Mutating a nanobody against a Clostridium nucleotide pyrophosphohydrolase

A binder for this site on a Clostridium nucleotide pyrophosphohydrolase faces two kinds of chemistry at once. The helices present aromatic and aliphatic side chains, which gain from being shielded from water, right beside carboxylates, which are costly to bury without a polar partner. All structures and binding effects described here were computed, not measured.

Target sequence: MEQKLEALETAKNYIDNLKEGIDNIYNYISEGKENIALSLIPDFAEGIEWLSQILVLTKDVHKKDLNMDKLNDILNEVVEAIENEDYILVGDLFKYEIYETLDELQQNI

Starting nanobody sequence: EVQLVESGGRLVRTGGSLRLSCAASGFTISIFDLGWFRQAPGKEREVVAAISHSGRYTWHADSVKGRFTISRDNAKNTVYLQMNSLKPEDTAVYYCAAKLPPGWRTGDYDYWGQGTQVTVSS

Predicted starting complex, target first:
Amino acid sequence: MEQKLEALETAKNYIDNLKEGIDNIYNYISEGKENIALSLIPDFAEGIEWLSQILVLTKDVHKKDLNMDKLNDILNEVVEAIENEDYILVGDLFKYEIYETLDELQQNI
Amino acid sequence: EVQLVESGGRLVRTGGSLRLSCAASGFTISIFDLGWFRQAPGKEREVVAAISHSGRYTWHADSVKGRFTISRDNAKNTVYLQMNSLKPEDTAVYYCAAKLPPGWRTGDYDYWGQGTQVTVSS
């Protein structure tokens, strides 16, 4: 119980790091440095995978339903945008949809 | 509580090989970044190798690159250090350590084992 609550609190604080990652990705795209921005996405995905594992492992202590369904849907849109080379859309999906979804998740922890 | 227990340290001859194990209990290692550290007599503890929680990213110190390999087996809740082509300067107490959240190569490690002695003779 106590260890799971500590892990969940750690996840809550880690979302700030994910938000910083989003800002970096968005800013590089805005600067026309799409190759650098794309190189950060695997690291971001690593952090999202970690967050997902924590939510699964701590499910029995959640006070609210916490799930990754909305975020996963947006990430599928990011993959499609990358395949279409629509980097403005990639940046917007990160900055305005993923960021807001992570913020909502963070508040509900 | 998270506990880490190293094993496998022993005396080996120069050029020999050794595999260290670190068994974890109290929580699954699948969410931890893990590392191996060593401390020789009279020296500061140094990082030898690190592996991310997913296993996708590994890092090895230049002094051991090509000779040592970190790996993890989440099903056994265990992290390993395969040590090949051992040299006398590899003689040290080896520690495994775990950290949360991710930042796999940097930052402070929160949980530490007691250490296992590796001695490499001429």
């Amino acid at each position: 119980m106590e260890q799971k609550l500590e892990a969940l609190e750690t996840a809550k604080n880690y979302i700030d790091n994910l938000k910083e990652g989003i800002d970096n990705i968005y800013n590089y795209i805005s600067e026309g440095k799409e190759n650098i921005a794309l190189s950060l996405i695997p690291d971001f995905a690593e952090g999202i995978e970690w967050l997902s594992q924590i939510l699964v492992l701590t499910k029995d202590v959640h006070k609210k339903d916490l799930n990754m369904d909305k975020l996963n849907d947006i990430l599928n849109e990011v993959v499609e945008a990358i395949e279409n080379e629509d980097y403005i859309l990639v940046g917007d999906l990160f900055k305005y949809e993923i960021y807001e979804t992570l913020d909502e998740l963070q508040q509900n922890i | 509580e998270v506990q880490l227990v190293e094993s496998g340290g022993r005396l080996v001859r120069t050029g020999g090989s050794l595999r260290l194990s670190c068994a974890a209990s109290g929580f699954t290692i699948s969410i931890f970044d893990l590392g191996w550290f060593r401390q020789a007599p009279g020296k500061e503890r140094e990082v030898v190798a690190a592996i991310s929680h997913s296993g996708r990213y590994t890092w090895h110190a230049d002094s051991v690159k090509g000779r040592f390999t970190i790996s993890r087996d989440n099903a056994k809740n265990t992290v390993y250090l395969q040590m090949n082509s051992l040299k006398p300067e590899d003689t040290a107490v080896y520690y495994c350590a775990a950290k949360l959240p991710p930042g796999w190569r940097t930052g402070d490690y929160d949980y530490w084992g007691q250490g296992t002695q590796v001695t490499v003779s001429s």

Numbering runs sequentially along each chain, not by an antibody scheme. In the starting model, all three binding loops converged on target W50. CDR1 also touched target Q53, I54 and L57, CDR2 faced the acidic target residues D43 and E46, and CDR3 rested against target T10 and Y14. Each trial mutated the best design so far and was compared with it, and only improvements were kept.

Trial 1, F27W/S54Y, was predicted to be tolerated, with no real gain, and was not kept. In CDR1, F27 had only grazed target A7, whereas tryptophan lay against target Q3, K4, A7 and L57 and hydrogen-bonded to Q3. In CDR2, tyrosine packed against target E46 and E49, but the hydrogen bonds from binder S54 and H53 to E46 disappeared. Gains and losses may have cancelled.

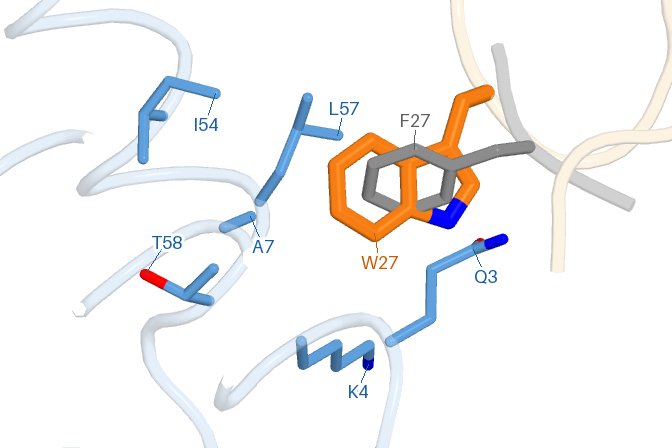
F27W near target Q3, K4, A7 and L57, with the old side chain in gray, the new one in orange and target residues in blue. Only one of the repeated predictions is pictured each time, with dashes for its possible hydrogen bonds; the text counts only contacts that most of the models share.

In trial 2, I31M/P101N decreased predicted affinity. Binder I31 had touched target I54 and made a backbone hydrogen bond to W50, while binder P101 had covered target T10, Y14 and W50. The mutant could not be placed reliably, so its contacts offered no explanation.

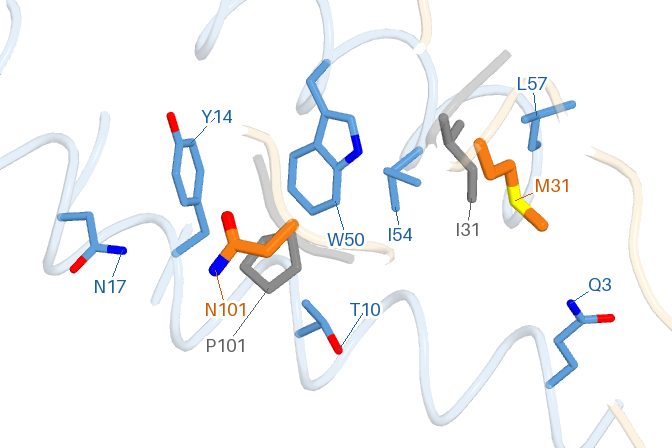
I31M/P101N with target T10, Y14, W50 and I54.

Trial 3, F27M/S54H, was inferior by the score. It replaced a phenylalanine at the edge of target A7 and a serine hydrogen-bonded to target E46, but the resulting pose was too uncertain to interpret.

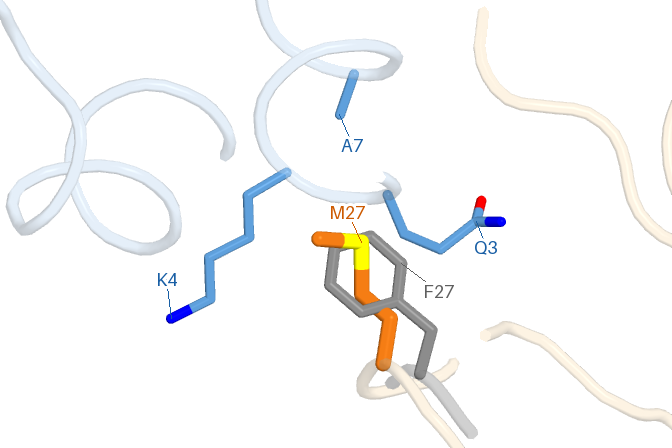
F27M beside target Q3, K4 and A7.

In trial 4, P101E increased predicted affinity and was carried forward. This CDR3 glutamate kept proline's contact with target T10, gave up those with Y14 and W50, and hydrogen-bonded to target N17. Elsewhere, binder I31 gained packing against target Q53 and L57, and binder S52 a hydrogen bond to target E46. The benefit may have come partly from the loops settling differently.

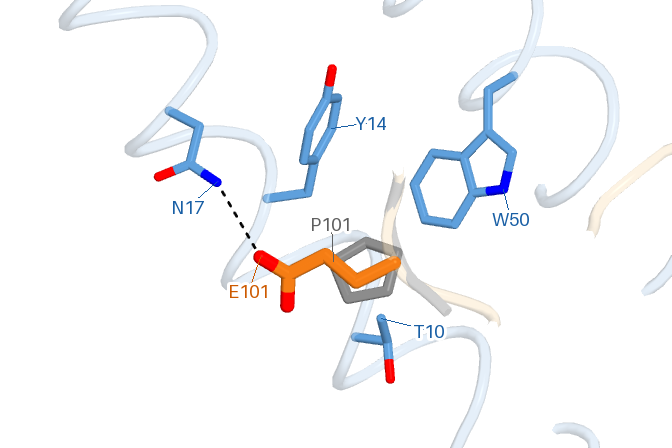
P101E among target T10, Y14, N17 and W50.

Trial 5, I31V/H53F, was computed to be strongly favorable, and both mutations were kept. Valine preserved the backbone hydrogen bond to target W50 and the contacts with target Q53, I54 and L57, and added packing against W50. Phenylalanine covered target E46 and W50, as histidine had, and also reached E49. A larger, nonpolar ring plausibly suited the indole and the glutamates' methylene groups, although this trial alone could not divide the credit.

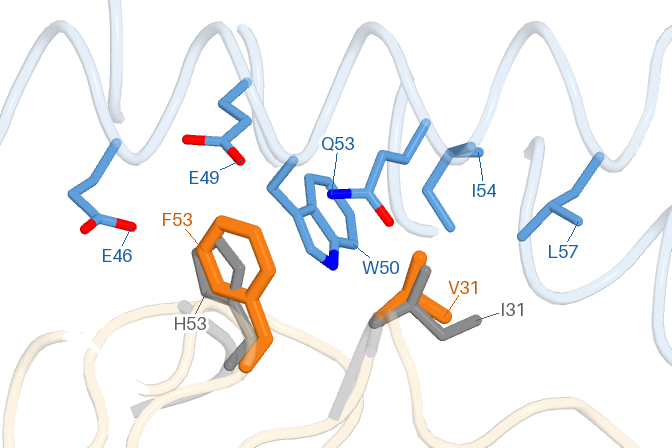
I31V/H53F with target E46, E49, W50, Q53, I54 and L57.

With F53L in trial 6, predicted affinity decreased sharply. Leucine still touched target E46 and W50 but no longer E49, and binder R56 lost its salt bridge to target E49 while gaining one to D43. Hydrophobicity alone apparently could not replace the broad, flat ring.

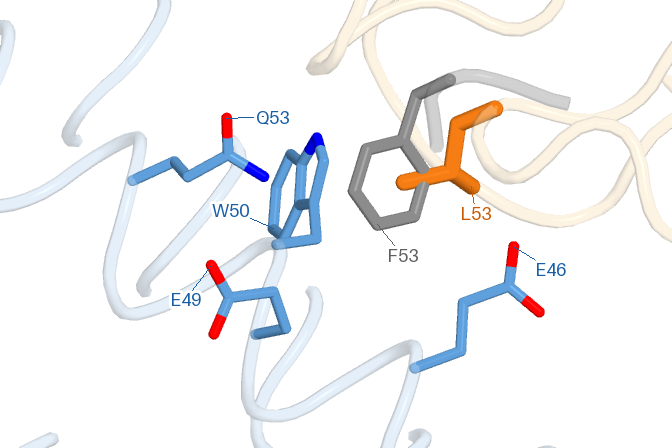
F53L near target E46, E49 and W50.

Trial 7, V31T, was predicted to be very damaging. Threonine held the backbone hydrogen bond and the contacts with target I54 and L57, but lost packing against target W50 and Q53. It is shaped much like valine, so the likely cost was a hydroxyl in a largely nonpolar patch.

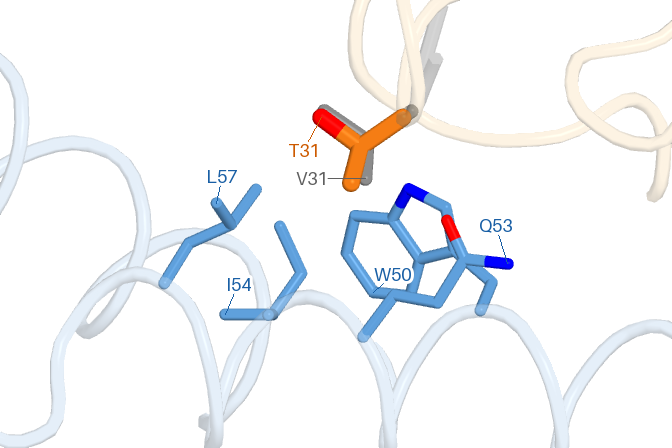
V31T against target W50, Q53, I54 and L57.

The pair F53L/E101D in trial 8 was far inferior by the score. Binder F53 had covered target E46, E49 and W50, and binder E101 had touched target Y14 and hydrogen-bonded to N17. No dependable pose emerged for the mutant. Since F53L was already very damaging alone, the effect of the shorter acid remained unknown.

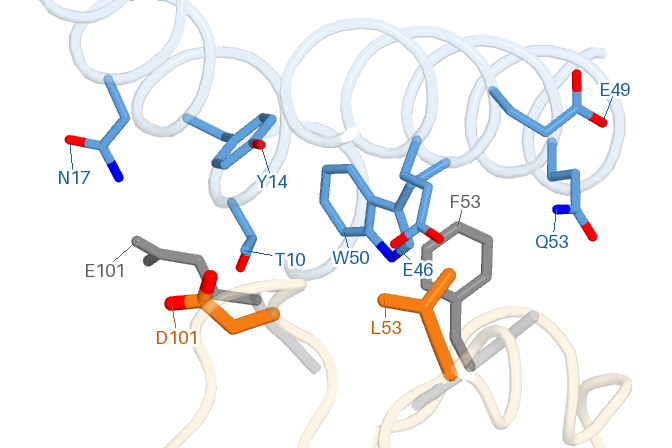
F53L/E101D with target Y14, N17, E46, E49 and W50.

Trial 9, F32L/W104Y, was predicted to be advantageous and became the best design so far. Neither position, in CDR1 and CDR3 respectively, touched the target consistently before or after. Binder V2, in the framework, gained a backbone hydrogen bond to target Q3, while binder V31 lost packing against target W50 and binder E101 lost its bond to target N17. These contacts did not explain the gain, which might reflect loop shape.

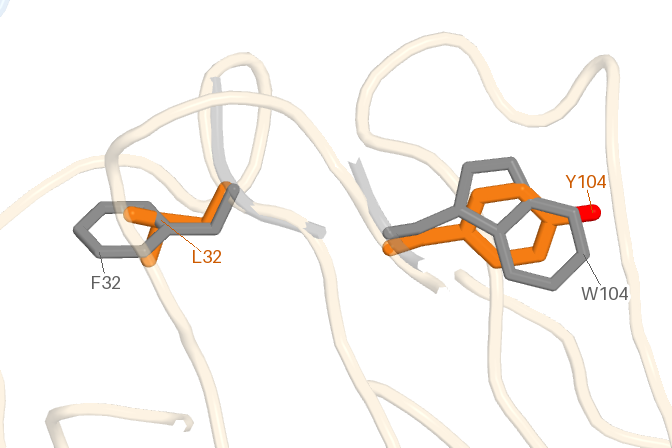
F32L/W104Y, with no target residue close enough to be drawn.

Trial 10 restored the original histidine with F53H, and predicted affinity decreased. The ring stayed on target E46 and W50 but lost E49, as leucine had. A regained hydrogen bond from binder S52 to target E46 did not make up the difference. This reversion isolated a benefit of phenylalanine itself.

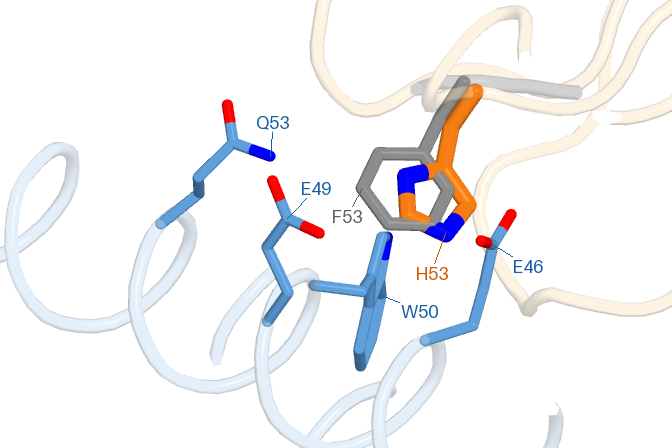
F53H beside target E46, E49 and W50.

P102W, in trial 11, was computed to be highly unfavorable. This CDR3 proline had nestled against target Y14 and W50, whereas tryptophan left Y14 and lay on target D43, E46 and W50. Binder L100 also lost its backbone hydrogen bond to W50, suggesting that the bulky replacement disturbed the loop.

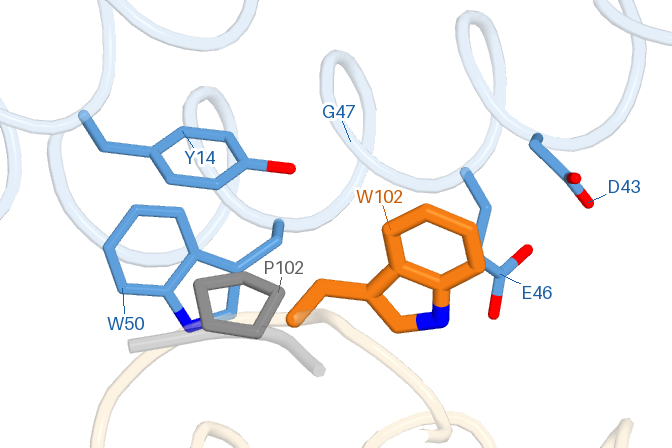
P102W among target Y14, D43, E46 and W50.

Trial 12, L100F, was inferior by the score. Leucine in CDR3 had packed against target A7, T10 and W50. Phenylalanine kept the backbone hydrogen bond but traded packing on W50 for target Q3, probably a poor exchange of an aromatic partner for a polar one.

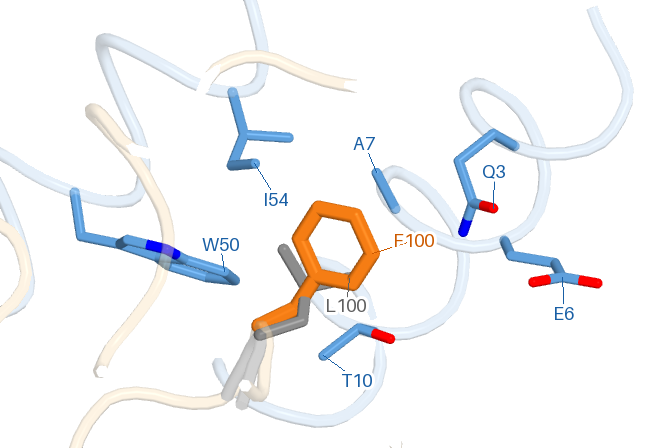
L100F with target Q3, A7, T10 and W50.

Trial 13 repeated V31T, now alongside binder L32 and Y104, and predicted affinity decreased again, though less steeply. Threonine retained valine's backbone bond to target W50 and its packing against target Q53, I54 and L57. The local contacts therefore did not explain the loss, but the cost of stripping water from a hydroxyl would fit both trials.

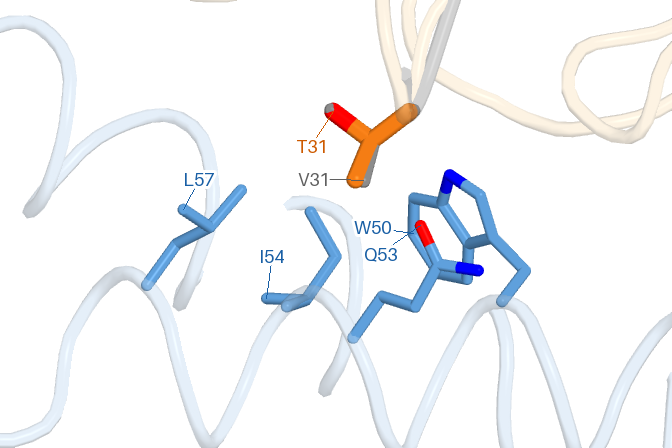
V31T near target W50, Q53, I54 and L57.

In trial 14, R56H/P102A was predicted to be severely damaging. In CDR2, arginine's salt bridges to target E46 and E49 gave way to a hydrogen bond to E46 from the shorter, mostly neutral histidine. In CDR3, alanine touched target W50 but not Y14. Either loss could have been responsible.

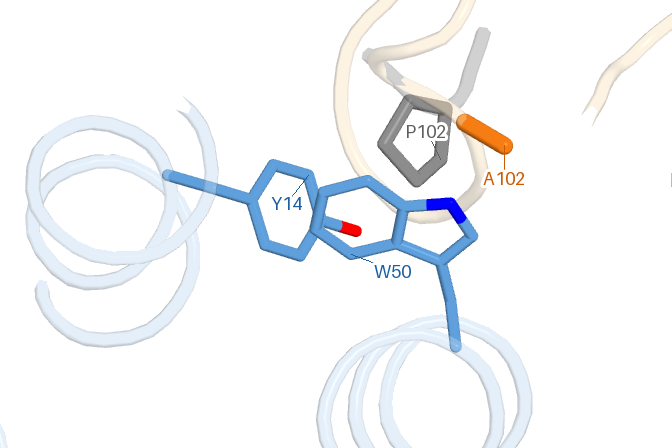
P102A beside target Y14 and W50.

Trial 15, T28S/S52D, brought a large decrease in predicted affinity. Serine in CDR1 kept threonine's contact with target L57. Binder S52 had only brushed target E46, and aspartate put a negative charge next to that carboxylate. Repulsion was the likelier cause, although neither mutation was tested alone.

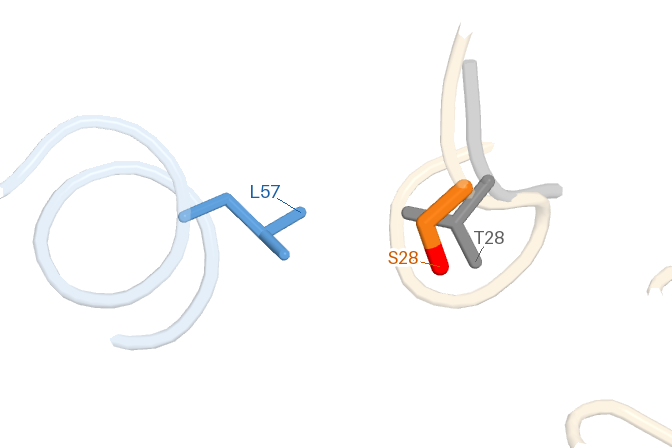
T28S next to target L57.

S54H on its own, in trial 16, was far inferior by the score. Histidine hydrogen-bonded to target E46, as serine had, and added packing against E46 and E49. However, binder R56 lost its salt bridge to E46. Extra contact at one position may thus have cost a neighbor a more valuable interaction.

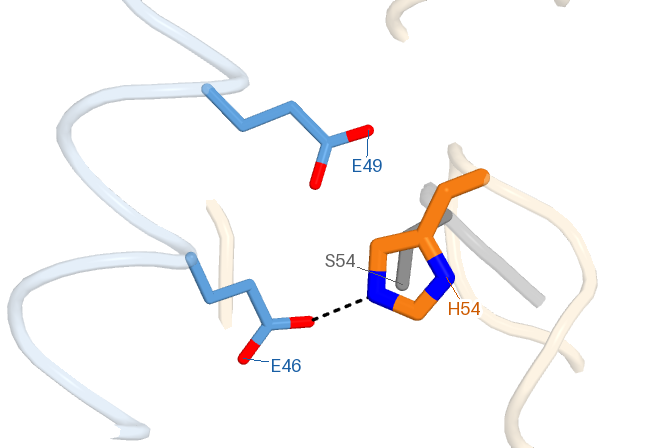
S54H facing target E46 and E49.

Trial 17, P102M, was computed to be strongly unfavorable. Methionine preserved the contacts with target Y14 and W50 and added G47, while binder V2 lost its backbone bond to target Q3. The local packing did not account for so large a drop. Proline's ring restrains the backbone, and losing that restraint would fit the tryptophan, alanine and methionine results alike.

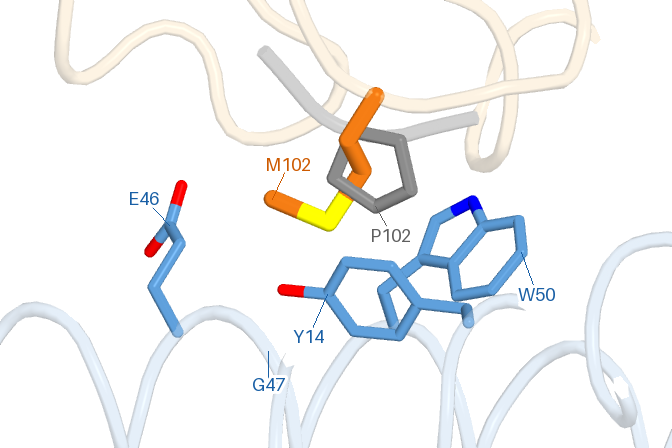
P102M with target Y14, G47 and W50.

With F53V in trial 18, predicted affinity decreased greatly. The ring that had spanned target E46, E49 and W50 was gone, and valine's placement was too uncertain to read. Together with leucine and histidine, it suggested a need for a side chain both broad and nonpolar.

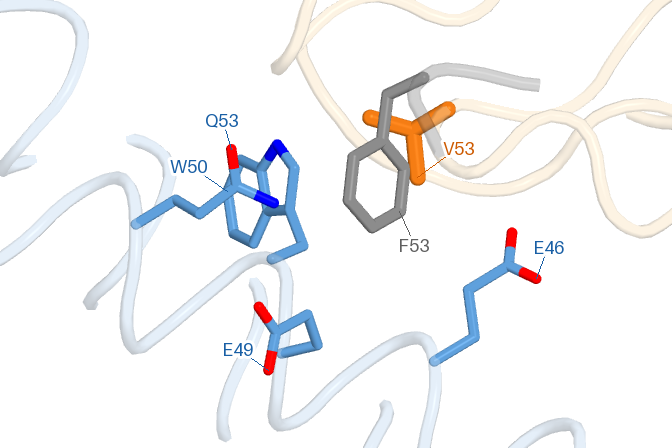
F53V near target E46, E49 and W50.

Trial 19, S54G/Y57R, was predicted to be very damaging. Glycine gave up serine's hydrogen bond to target E46. Arginine replaced tyrosine's packing on E46 with salt bridges to target D43 and E46, but binder R56 lost its own bridge to E46. The arginines may have competed, or glycine may have loosened CDR2.

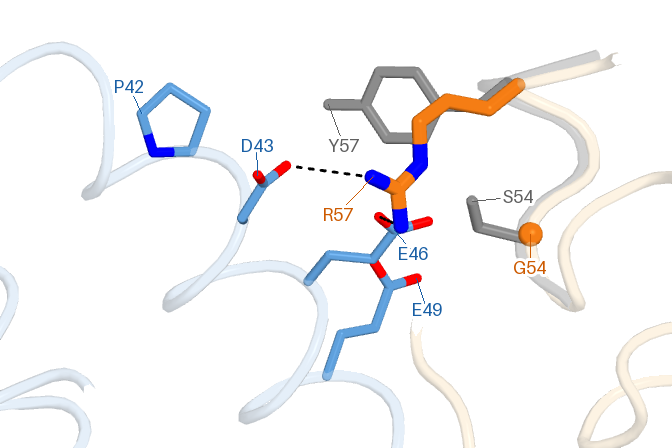
S54G/Y57R with target D43, E46 and E49.

The best design overall came from trial 9 and carried I31V/F32L/H53F/P101E/W104Y. It was far superior to the start by the score, and its interface was predicted with confidence.

Final nanobody sequence: EVQLVESGGRLVRTGGSLRLSCAASGFTISVLDLGWFRQAPGKEREVVAAISFSGRYTWHADSVKGRFTISRDNAKNTVYLQMNSLKPEDTAVYYCAAKLEPGYRTGDYDYWGQGTQVTVSS

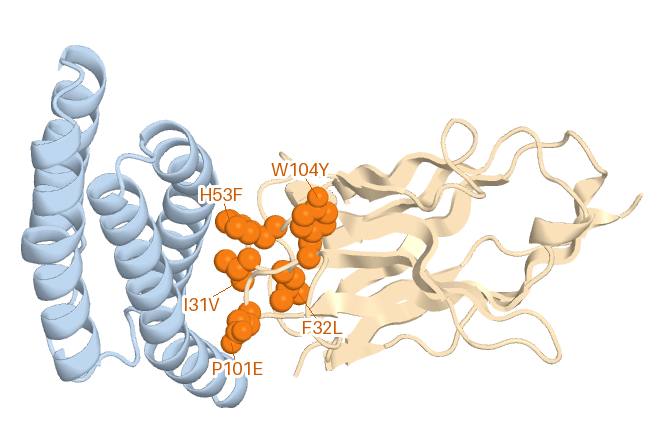
The whole final complex, with the target in pale blue, the binder in pale orange and the side chains that differ from the start as orange spheres.

The predictions favor a binder that surrounds target W50 with closely fitting nonpolar side chains. That means phenylalanine at binder position 53, leucine at 100, proline at 102 against target Y14, and an aliphatic residue such as valine at 31 against target I54 and L57. At the acidic patch, they favor binder R56 bridging target E46 and E49, with a small hydrogen-bonding serine at 54 and tyrosine retained at 57. They also favor glutamate over proline at binder position 101 and, as a pair without steady target contact, L32 and Y104. They disfavor a hydroxyl at binder position 31, smaller side chains at 53, histidine at 54, phenylalanine at 100, replacing the proline at 102 and, probably, a negative charge beside target E46.